# An antibody against ribosomal protein uS17

The surface in question combined β-strands, neighbouring loops and a helical stretch near the end of the chain. It belonged to small ribosomal subunit protein uS17 from Dehalogenimonas, and the binder was an antibody Fv. All structures and binding outcomes here were computed by a model, and none was measured in the laboratory.

Target sequence: MEQKPQAKTMIGRVVSDKMMKTVIIEVEGSRQHPIYKKAYKVVKKYQVHDEAGAAHYGDIVEVAPSRPLSRTKHFRLLRVLTRGEVAESAELKEIT

Starting Fv: VH: EVQLQESGTELVKPGASVKISCKASGYISDYTDMHWVKQRPEQGLEWIGYIIPGYGYTKYNEKFKVKATLTADQSSSTAYMQLNSLTSEDSAVYFCKRPDEKDLGVEYWGQGTTLTVSS VL: DIELTQSPSSLSASLGGKVTITCKASQDVYKLLGWYQHKPGKGPRLLIHYAKFLAPGIPSRFRGSGSGRDYSFSISNLEGGDIATYYCLQELYSSTFGGGTKLEIK

Predicted complex (target, then binder):
């Protein structure tokens, strides 16, 4: 049987697509405050290589680790899960 | 518009292997995920896995990790699924599918490949 | 893998009526959930994506809703062409189909 690769991936929202072949995504997490012991949201940004320019502002994407392309770009785009137009509309309707 | 053409119907013996193909017409980017789905009347639909042909990146349903191997050939716009050590439980219709690159509410499905495993 | 519990497994309803199907995930799937129609002899057809958005060409009598782990799907003004089996599908990392709901119309 061939060995099947298993890679850790992340899902995030594109918050910038202004760079050539690079998007910036936000990934939500949580951690416990060291003093108050309550969980709170943490948002981290990552630079993601997007060779074909497939991802755009607002999109929900899945990304995987890749070989470092620069000191700050260690991820690549795997696929777009939801276009920003759809994801943004769904969030607005939930608020109202 | 993309069309997905699967290989023809297969009749095979238990213990054999089979390789089903899914060829896309039209343009396909490296970022487009190609999925495989198993359909049996009593068990419904089961997702097998996907491959992203440009990177060779795969992800599998745990039930199919040993049974199935997904590969792709970028130059021919073709994805492949190999099924090993066939049993009667592998008799099913197998679909490939992929989303449209622009409108992810649009999906393209192959016509289905009927696999029959009998002794 | 994420498990999807789809209920009910079968439904029988009258023309012009309404049915509701639910899908509960074993963990939050962040609205990355779709609803599919499957008729014998045909490939599955996407009806709803991202929990509540209609796929192109799907009439508004189909409706999806939900968030977190809990999702629902309804068909109003049932027509004979709605006789089919319906599935939810989650797409967080890997994918999982629900067990399906067979709809019959009297």
């Amino acid at each position: 049987m061939e060995q099947k690769p298993q890679a850790k991936t992340m899902i995030g929202r594109v918050v910038s697509d202004k760079m050539m072949k690079t998007v910036i995504i936000e990934v939500e997490g949580s951690r416990q405050h060291p003093i108050y012991k309550k969980a709170y949201k943490v948002v981290k940004k990552y630079q993601v290589h997007d060779e074909a320019g497939a991802a755009h502002y607002g999109d929900i994407v899945e990304v995987a680790p890749s070989r470092p392309l620069s000191r700050t770009k260690h991820f690549r785009l795997l696929r777009v899960l939801t276009r920003g137009e759809v994801a943004e509309s769904a969030e607005l309707k939930e608020i109202t | 518009e993309v069309q997905l053409q699967e290989s023809g119907t297969e009749l095979v013996k238990p213990g054999a292997s089979v390789k089903i193909s899914c060829k896309a017409s039209g343009y396909i980017s490296d970022y487009t995920d190609m999925h495989w789905v198993k359909q049996r009347p009593e068990q419904g639909l089961e997702w097998i896995g996907y491959i992203i042909p440009g990177y060779g990146y795969t992800k599998y349903n745990e039930k199919f990790k040993v049974k199935a191997t997904l590969t792709a050939d970028q130059s021919s716009s073709t994805a492949y699924m190999q099924l090993n050590s066939l049993t009667s439980e592998d008799s099913a219709v197998y679909f490939c599918k992929r989303p449209d690159e622009k409108d992810l509410g649009v999906e393209y499905w192959g016509q289905g490949t009927t696999l029959t495993v009998s002794s | 893998d994420i498990e999807l519990t789809q209920s009910p497994s079968s439904l029988s309803a009258s023309l012009g009526g309404k049915v509701t199907i639910t899908c509960k995930a074993s963990q939050d799937v962040y609205k990355l959930l779709g609803w599919y129609q499957h008729k014998p002899g045909k490939g599955p057809r996407l009806l709803i994506h991202y929990a509540k958005f209609l796929a192109p060409g799907i009439p508004s009598r189909f409706r999806g809703s939900g968030s977190g782990r809990d999702y629902s799907f309804s068909i109003s003004n049932l027509e004979g062409g709605d006789i089919a089996t319906y599935y939810c599908l989650q797409e967080l990392y890997s994918s999982t189909f629900g067990g399906g709901t067979k709809l019959e119309i009297k």

Numbering is sequential along each chain, without an antibody numbering scheme. Binder residues are marked heavy-chain or light-chain, and all others are the target's. Each candidate was made from the best design so far, the template, and compared with it.

## Light-chain loops and the strands

The first candidate carried light-chain E91S, in CDR-L3. The glutamate's contacts were unknown, because the model could not place the starting Fv reliably. Predicted binding was stronger, and this became the template. The serine only grazed R79, so the gain probably came from removing a long side chain that fitted poorly.

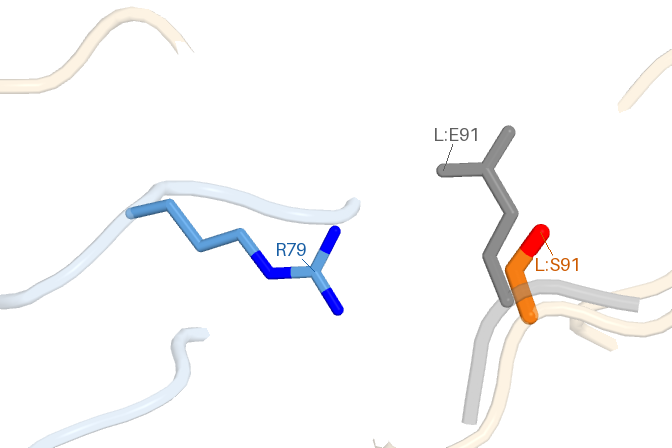
Light-chain E91S near R79, with the old side chain gray, the new one orange and target residues blue. Here and below, any dashes link polar atoms that lie close in one sampled model; the description keeps to bonds found in a majority of the models.

Next came heavy-chain L104G and V106I with light-chain F53N and Y93F. Heavy-chain L104 had rested on V80, L81 and T82, while heavy-chain V106 had no stable contact. Light-chain F53 had lain against V86 and A90. Light-chain Y93 had covered T9, M10 and I11, hydrogen-bonding to the I11 backbone and, through its own backbone, to R79. Predicted binding was essentially unchanged, and the template stayed. The glycine merely brushed R83, the asparagine lost contact and the phenylalanine gave up the I11 bond. The pose shifted, however, and new contacts, including light-chain L32 on I11, may have compensated.

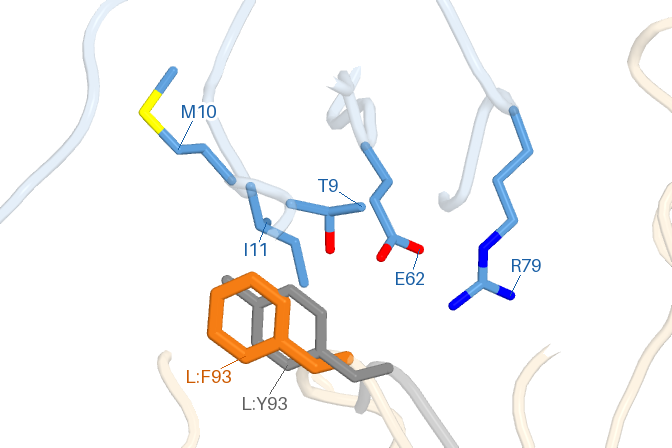
Light-chain Y93F beside T9, M10, I11 and R79.

Light-chain K52S and Y93G replaced a lysine lying on A90 and that same tyrosine. This candidate was predicted to bind more tightly and became the template. The serine made no lasting contact, and the glycine kept only the backbone bond to R79. The ring was evidently dispensable, but the contacts, which dwindled, did not explain the gain.

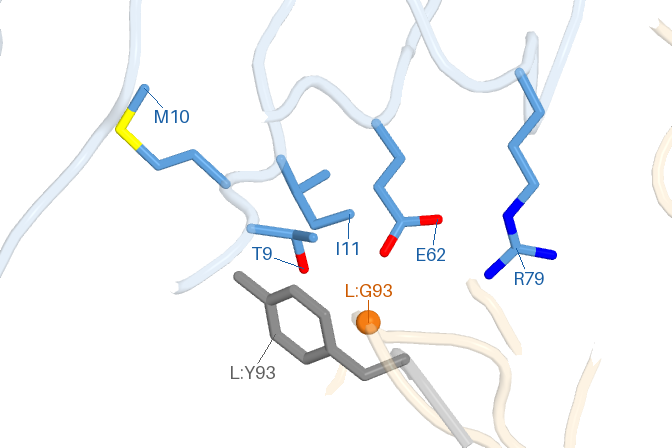
Light-chain Y93G with T9, M10, I11 and R79.

## The helix and the flanking loops

Heavy-chain G54Y, at a position clear of the target, was paired with light-chain F53N, whose ring now touched V86 and S89. Predicted binding was improved, and both were carried forward. The asparagine still met V86, the new tyrosine found no steady partner, and heavy-chain Y31 settled against E51. A small repositioning may have helped, though neither mutation could be credited alone.

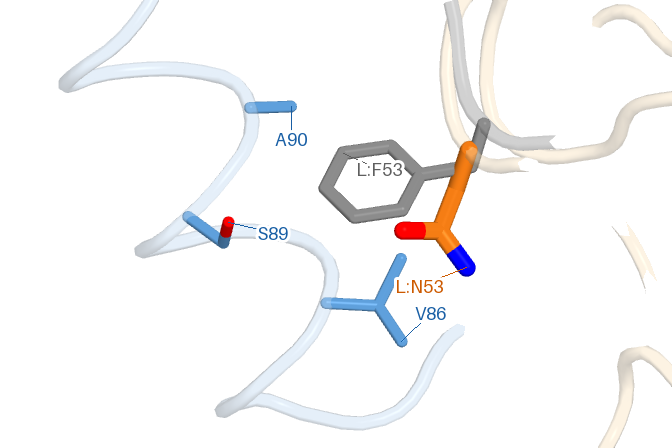
Light-chain F53N near V86, S89 and A90.

The next candidate combined heavy-chain T32Y with light-chain K31R, S91D and S94T. Light-chain K31 had lain along E94 in a salt bridge, light-chain S91 had grazed R79 and L81, and the other two had no stable contacts. The set was predicted to improve binding and formed the new template.

The arginine kept the E94 bridge, and the aspartate formed one with R79. Aspartate is a carbon shorter than glutamate, suggesting that the original trouble there was length rather than charge. Heavy-chain Y31 also left E51 for A54 and hydrogen-bonded to the backbone of L77 and L78. Either new polar interaction could have contributed.

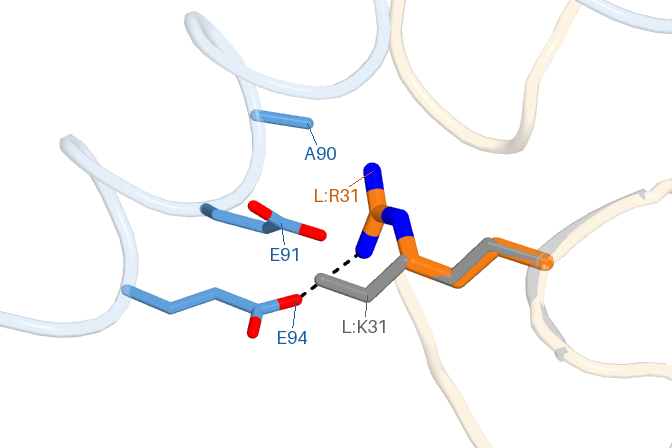
Light-chain K31R beside A90, E91 and E94.

Heavy-chain Y55K and light-chain R31W replaced a ring resting on R76 and the partner of E94. Predicted binding was much weaker, with no reliable placement, and the template was retained. The lysine may have been repelled by R76, and tryptophan has no charge with which to pair with E94.

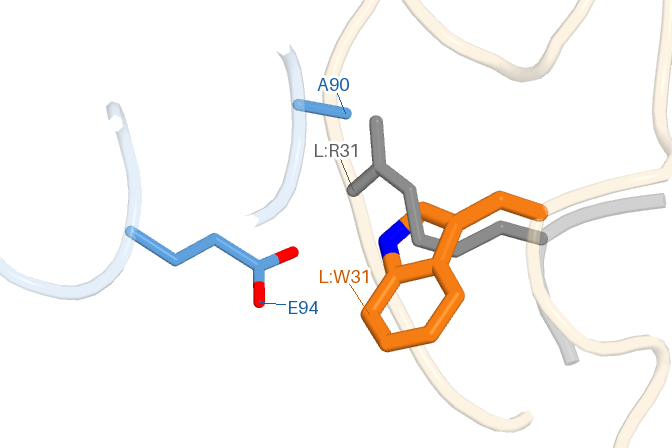
Light-chain R31W overlaid on the template's pose, near A90 and E94.

Light-chain H49I, Y50W, L92M and G93I were tried together. The histidine had touched V86, the tyrosine had spanned I60, T82, V86, A87 and A90, the leucine had met I11, and the glycine's backbone had bonded to R79. Predicted binding was sharply reduced, and the candidate was dropped. The model could not settle on a complex. Crowding by the larger tryptophan or the branched isoleucine replacing glycine was plausible, but neither was isolated.

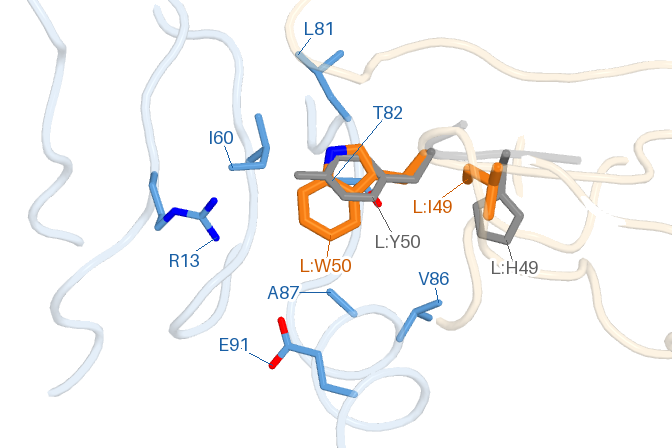
Light-chain Y50W and H49I with I60, T82, V86 and A87.

Another candidate joined heavy-chain L104Y to light-chain Y30D, S52D and L92I. Heavy-chain L104 had nestled against V80 through R83. Light-chain Y30 and S52 had brushed E28 and A90 respectively, and light-chain L92 had touched I11. This Fv was predicted to bind far more weakly, had no dependable pose and was discarded. The tyrosine may have been too bulky, or the aspartates may have been repelled by E28 and the acidic helix.

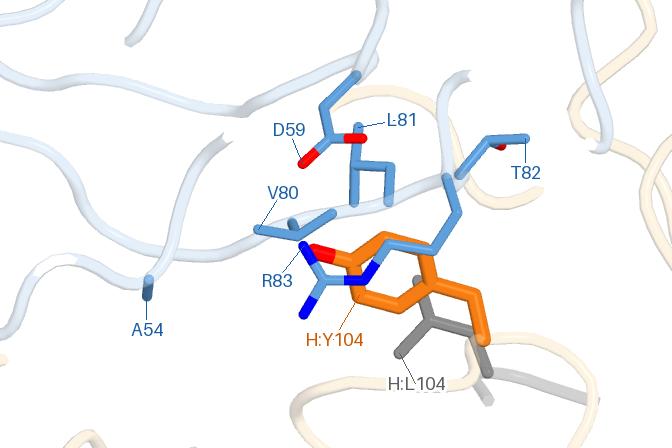
Heavy-chain L104Y overlaid on the template's pose, near V80, L81, T82 and R83.

## Around E62, R79 and L81

Heavy-chain D33G and Y50T both altered neighbours of R79. The aspartate had formed a salt bridge with it, while the tyrosine had leaned on it and hydrogen-bonded to E62. The pair was predicted to impair binding severely and was not kept. No convincing complex emerged, probably because the small replacements removed both a countercharge and a supporting surface from R79.

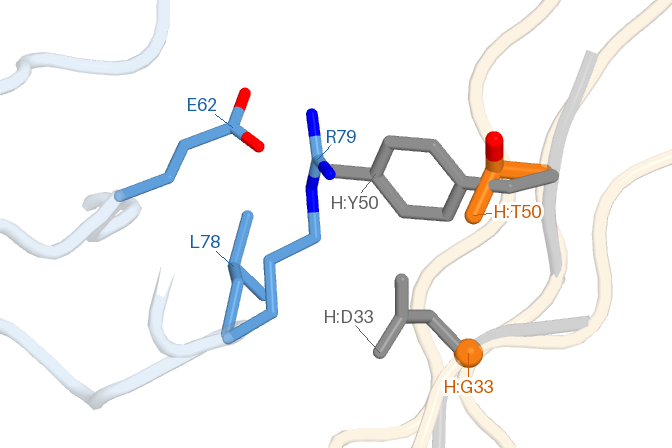
Heavy-chain Y50T and D33G overlaid on the template's pose, with E62, L78 and R79.

Light-chain L32Q and G93I changed a leucine seated on I60 and L81 and the glycine bonded to R79. Predicted binding was weaker, so the template stood. The glutamine kept L81 and hydrogen-bonded to T82 but lost I60. The isoleucine only skimmed T9, E62 and R79, without the backbone bond. A polar group on a hydrophobic patch, or branching that disturbed the loop, could account for the loss.

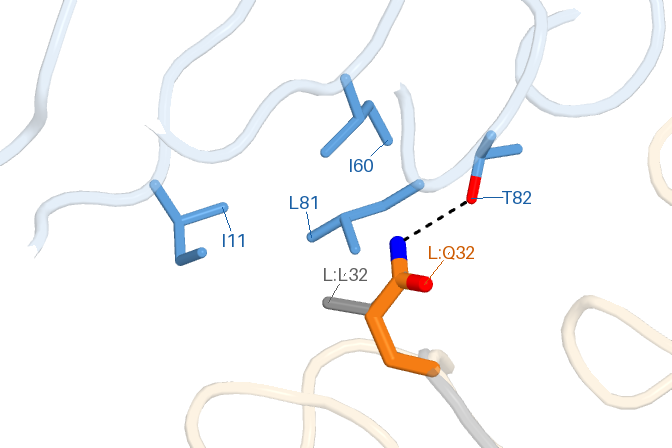
Light-chain L32Q among I11, I60, L81 and T82.

Heavy-chain Y50E and Y54N removed the ring contacting E62 and R79 and another that, in this template, rested on E51. Predicted binding fell steeply, and neither was adopted. The pose became uncertain. Glutamate might have suited R79, but it would also have put negative charge beside E62 and left the ring's space unfilled.

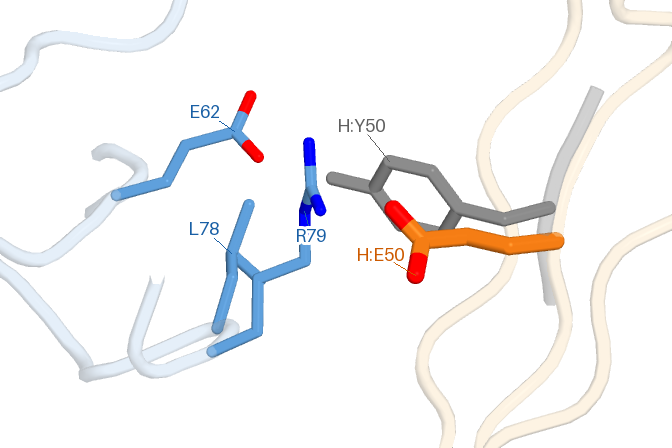
Heavy-chain Y50E overlaid on the template's pose, near E62, L78 and R79.

Heavy-chain Y31F, Y50M, Y55F and K59Q followed. In that order, the old residues had contacted A52, A54 and the L77 and L78 backbone; E62 and R79; R76; and T9 and E62, the last through a salt bridge. Predicted binding was greatly reduced, with no trustworthy placement, and the template remained. Hydrophobic bulk was largely preserved, so the lost hydroxyls and positive charge were the likelier cause.

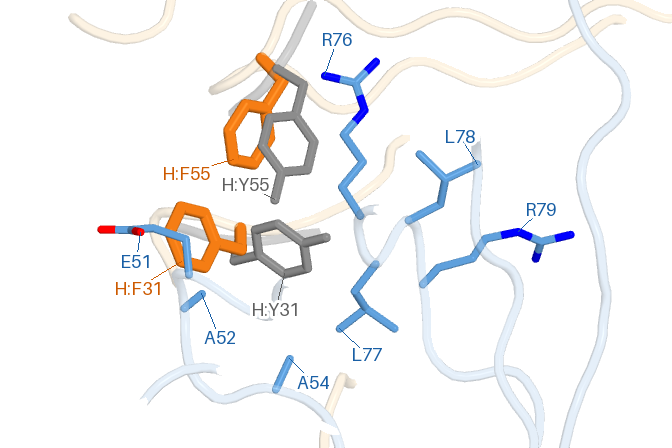
Heavy-chain Y31F and Y55F overlaid on the template's pose, with A52, A54, R76, L77 and L78.

Light-chain R31K, D91S, G93F and T94S altered, respectively, the E94 bridge, the R79 bridge, the backbone partner of R79 and a residue without steady contact. The candidate was predicted to bind more weakly and was set aside. The lysine still paired with E94, and the phenylalanine kept the backbone bond while reaching M10 and I11. The serine replacing aspartate only grazed R79 and L81, however, and heavy-chain Y31 lost its bonds to L77 and L78. The added packing apparently could not offset these losses.

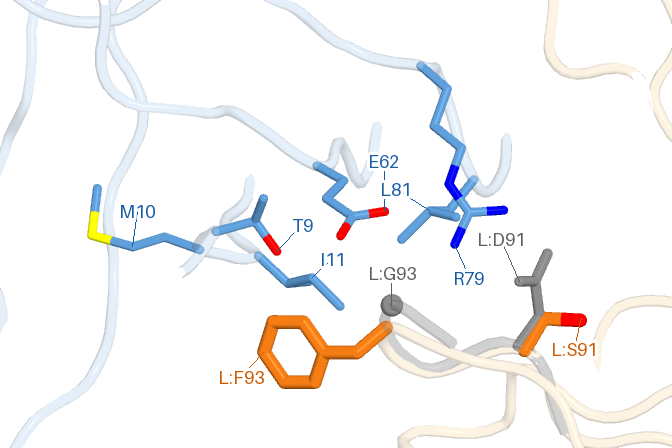
Light-chain G93F and D91S with M10, I11, R79 and L81.

## The rim from E51 to L78, and the light-chain contacts opposite

Heavy-chain Y31K and light-chain D91S replaced the tyrosine linking A52 and A54 to the L77 and L78 backbone, and the aspartate paired with R79. Predicted binding was reduced, leaving the template in place. The lysine just reached A52 and L78, and the serine brushed I11 and L81. Both sets of polar interactions had gone, so either could have been responsible.

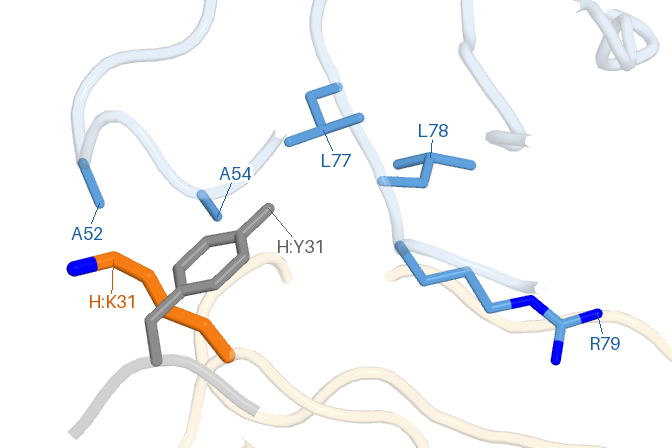
Heavy-chain Y31K near A52, A54, L77 and L78.

Heavy-chain Y31L changed the same tyrosine on its own. It was predicted to impair binding and was not retained. The leucine lay against E51 and A52 but could not hydrogen-bond to the target backbone, and light-chain L32 slipped off I60. Hydrophobic contact alone therefore seemed a poor substitute for tyrosine's reach and hydroxyl.

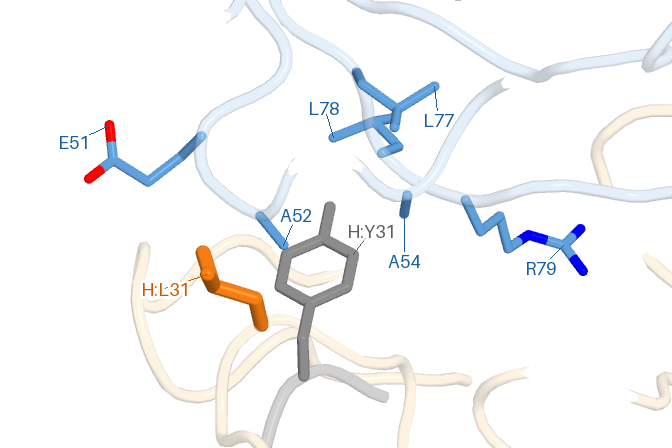
Heavy-chain Y31L with E51, A52, A54, L77 and L78.

Heavy-chain I28T and E101D were combined with light-chain D91S and G93Y. The isoleucine had no stable contact, the glutamate's backbone had bonded to R83, and both light-chain residues had engaged R79. Predicted binding was weaker, and the template was kept. The backbone bonds to R83 and R79 survived, and the tyrosine met M10 and I11. The light-chain salt bridge to R79 and the contact of light-chain L32 with I60 disappeared, which probably outweighed the extra packing.

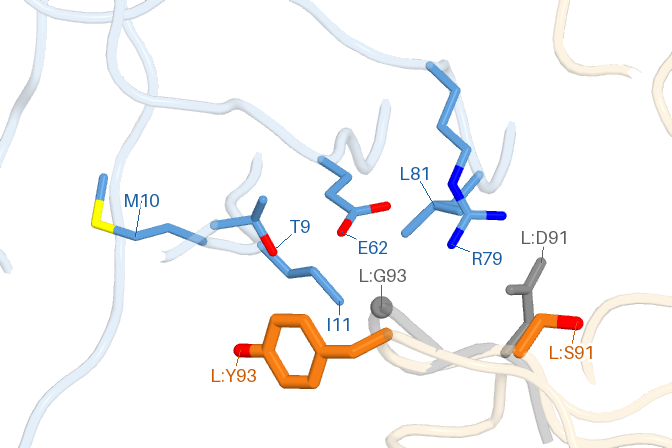
Light-chain G93Y and D91S beside M10, I11, R79 and L81.

Heavy-chain Y54T and light-chain Y50H shrank the ring on E51 and the ring stretching from I60 to the helix. This candidate was predicted to bind much more weakly and was rejected. The histidine hydrogen-bonded to T82 and the L81 backbone and still touched V86, but lost I60, A87 and A90. The threonine made no steady contact, and heavy-chain Y31 lost its bonds to L77 and L78. Smaller side chains seemed to have loosened both ends of the interface.

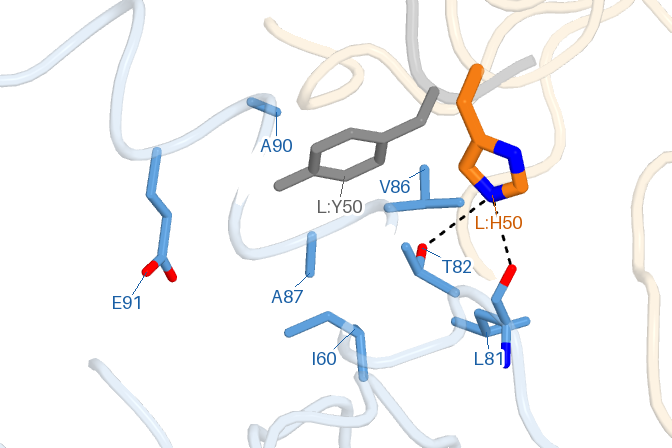
Light-chain Y50H among I60, L81, T82, V86, A87 and A90.

Heavy-chain Y31Q and Y57F came with light-chain L32A and D91N. In order, the old residues had engaged A52, A54, L77 and L78; L78; I60 and L81; and R79. Predicted binding was far weaker, and the template stood. The phenylalanine added A7 and T9, but the glutamine met only E51, the alanine scarcely reached T82, and the asparagine offered R79 a hydrogen bond without a charge. Light-chain contacts with E94, V86 and I60 also lapsed, suggesting that several local losses had unsettled the wider interface.

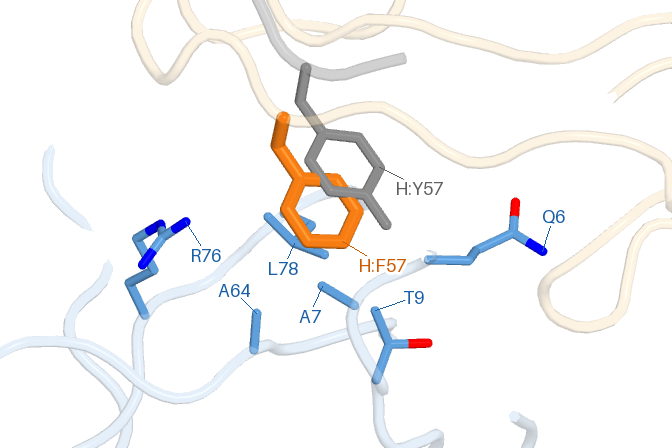
Heavy-chain Y57F near A7, T9 and L78.

## The whole interface

The best design was the fifth candidate. Relative to the start, it carried heavy-chain T32Y and G54Y and light-chain K31R, K52S, F53N, E91D, Y93G and S94T. Its predicted binding was far stronger, although the model was only moderately confident of the interface.

Final Fv: VH: EVQLQESGTELVKPGASVKISCKASGYISDYYDMHWVKQRPEQGLEWIGYIIPYYGYTKYNEKFKVKATLTADQSSSTAYMQLNSLTSEDSAVYFCKRPDEKDLGVEYWGQGTTLTVSS VL: DIELTQSPSSLSASLGGKVTITCKASQDVYRLLGWYQHKPGKGPRLLIHYASNLAPGIPSRFRGSGSGRDYSFSISNLEGGDIATYYCLQDLGTSTFGGGTKLEIK

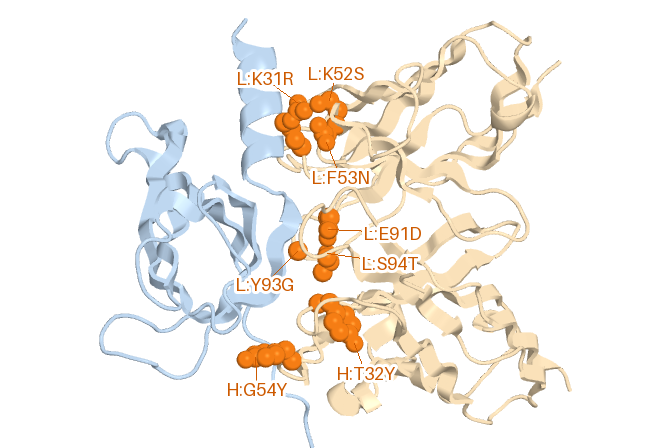
The final complex, with the target pale blue, the binder pale orange and side chains differing from the start as orange spheres.

The predictions favored a binder organized around R79, with aspartates at heavy-chain 33 and light-chain 91 and a backbone bond from a glycine at light-chain 93. Beside these, heavy-chain Y50 and K59 supplied a hydroxyl and a positive charge to E62, while a basic residue at light-chain 31 paired with E94. Tyrosine was preferred at heavy-chain 31, where it reached the backbone of L77 and L78. The hydrophobic surface from I60 and L81 to the helix was best served by leucines at light-chain 32 and heavy-chain 104 and tyrosine at light-chain 50.

The predictions disfavored glutamate at light-chain 91 in the starting design and, later, neutral replacements for the aspartate there. They also went against isoleucine at light-chain 93, small or polar substitutes for light-chain L32, and replacement of heavy-chain Y31 or either chain's Y50. Only light-chain E91S and heavy-chain Y31L were tested singly, so the other preferences remain inferences from mutations made in groups.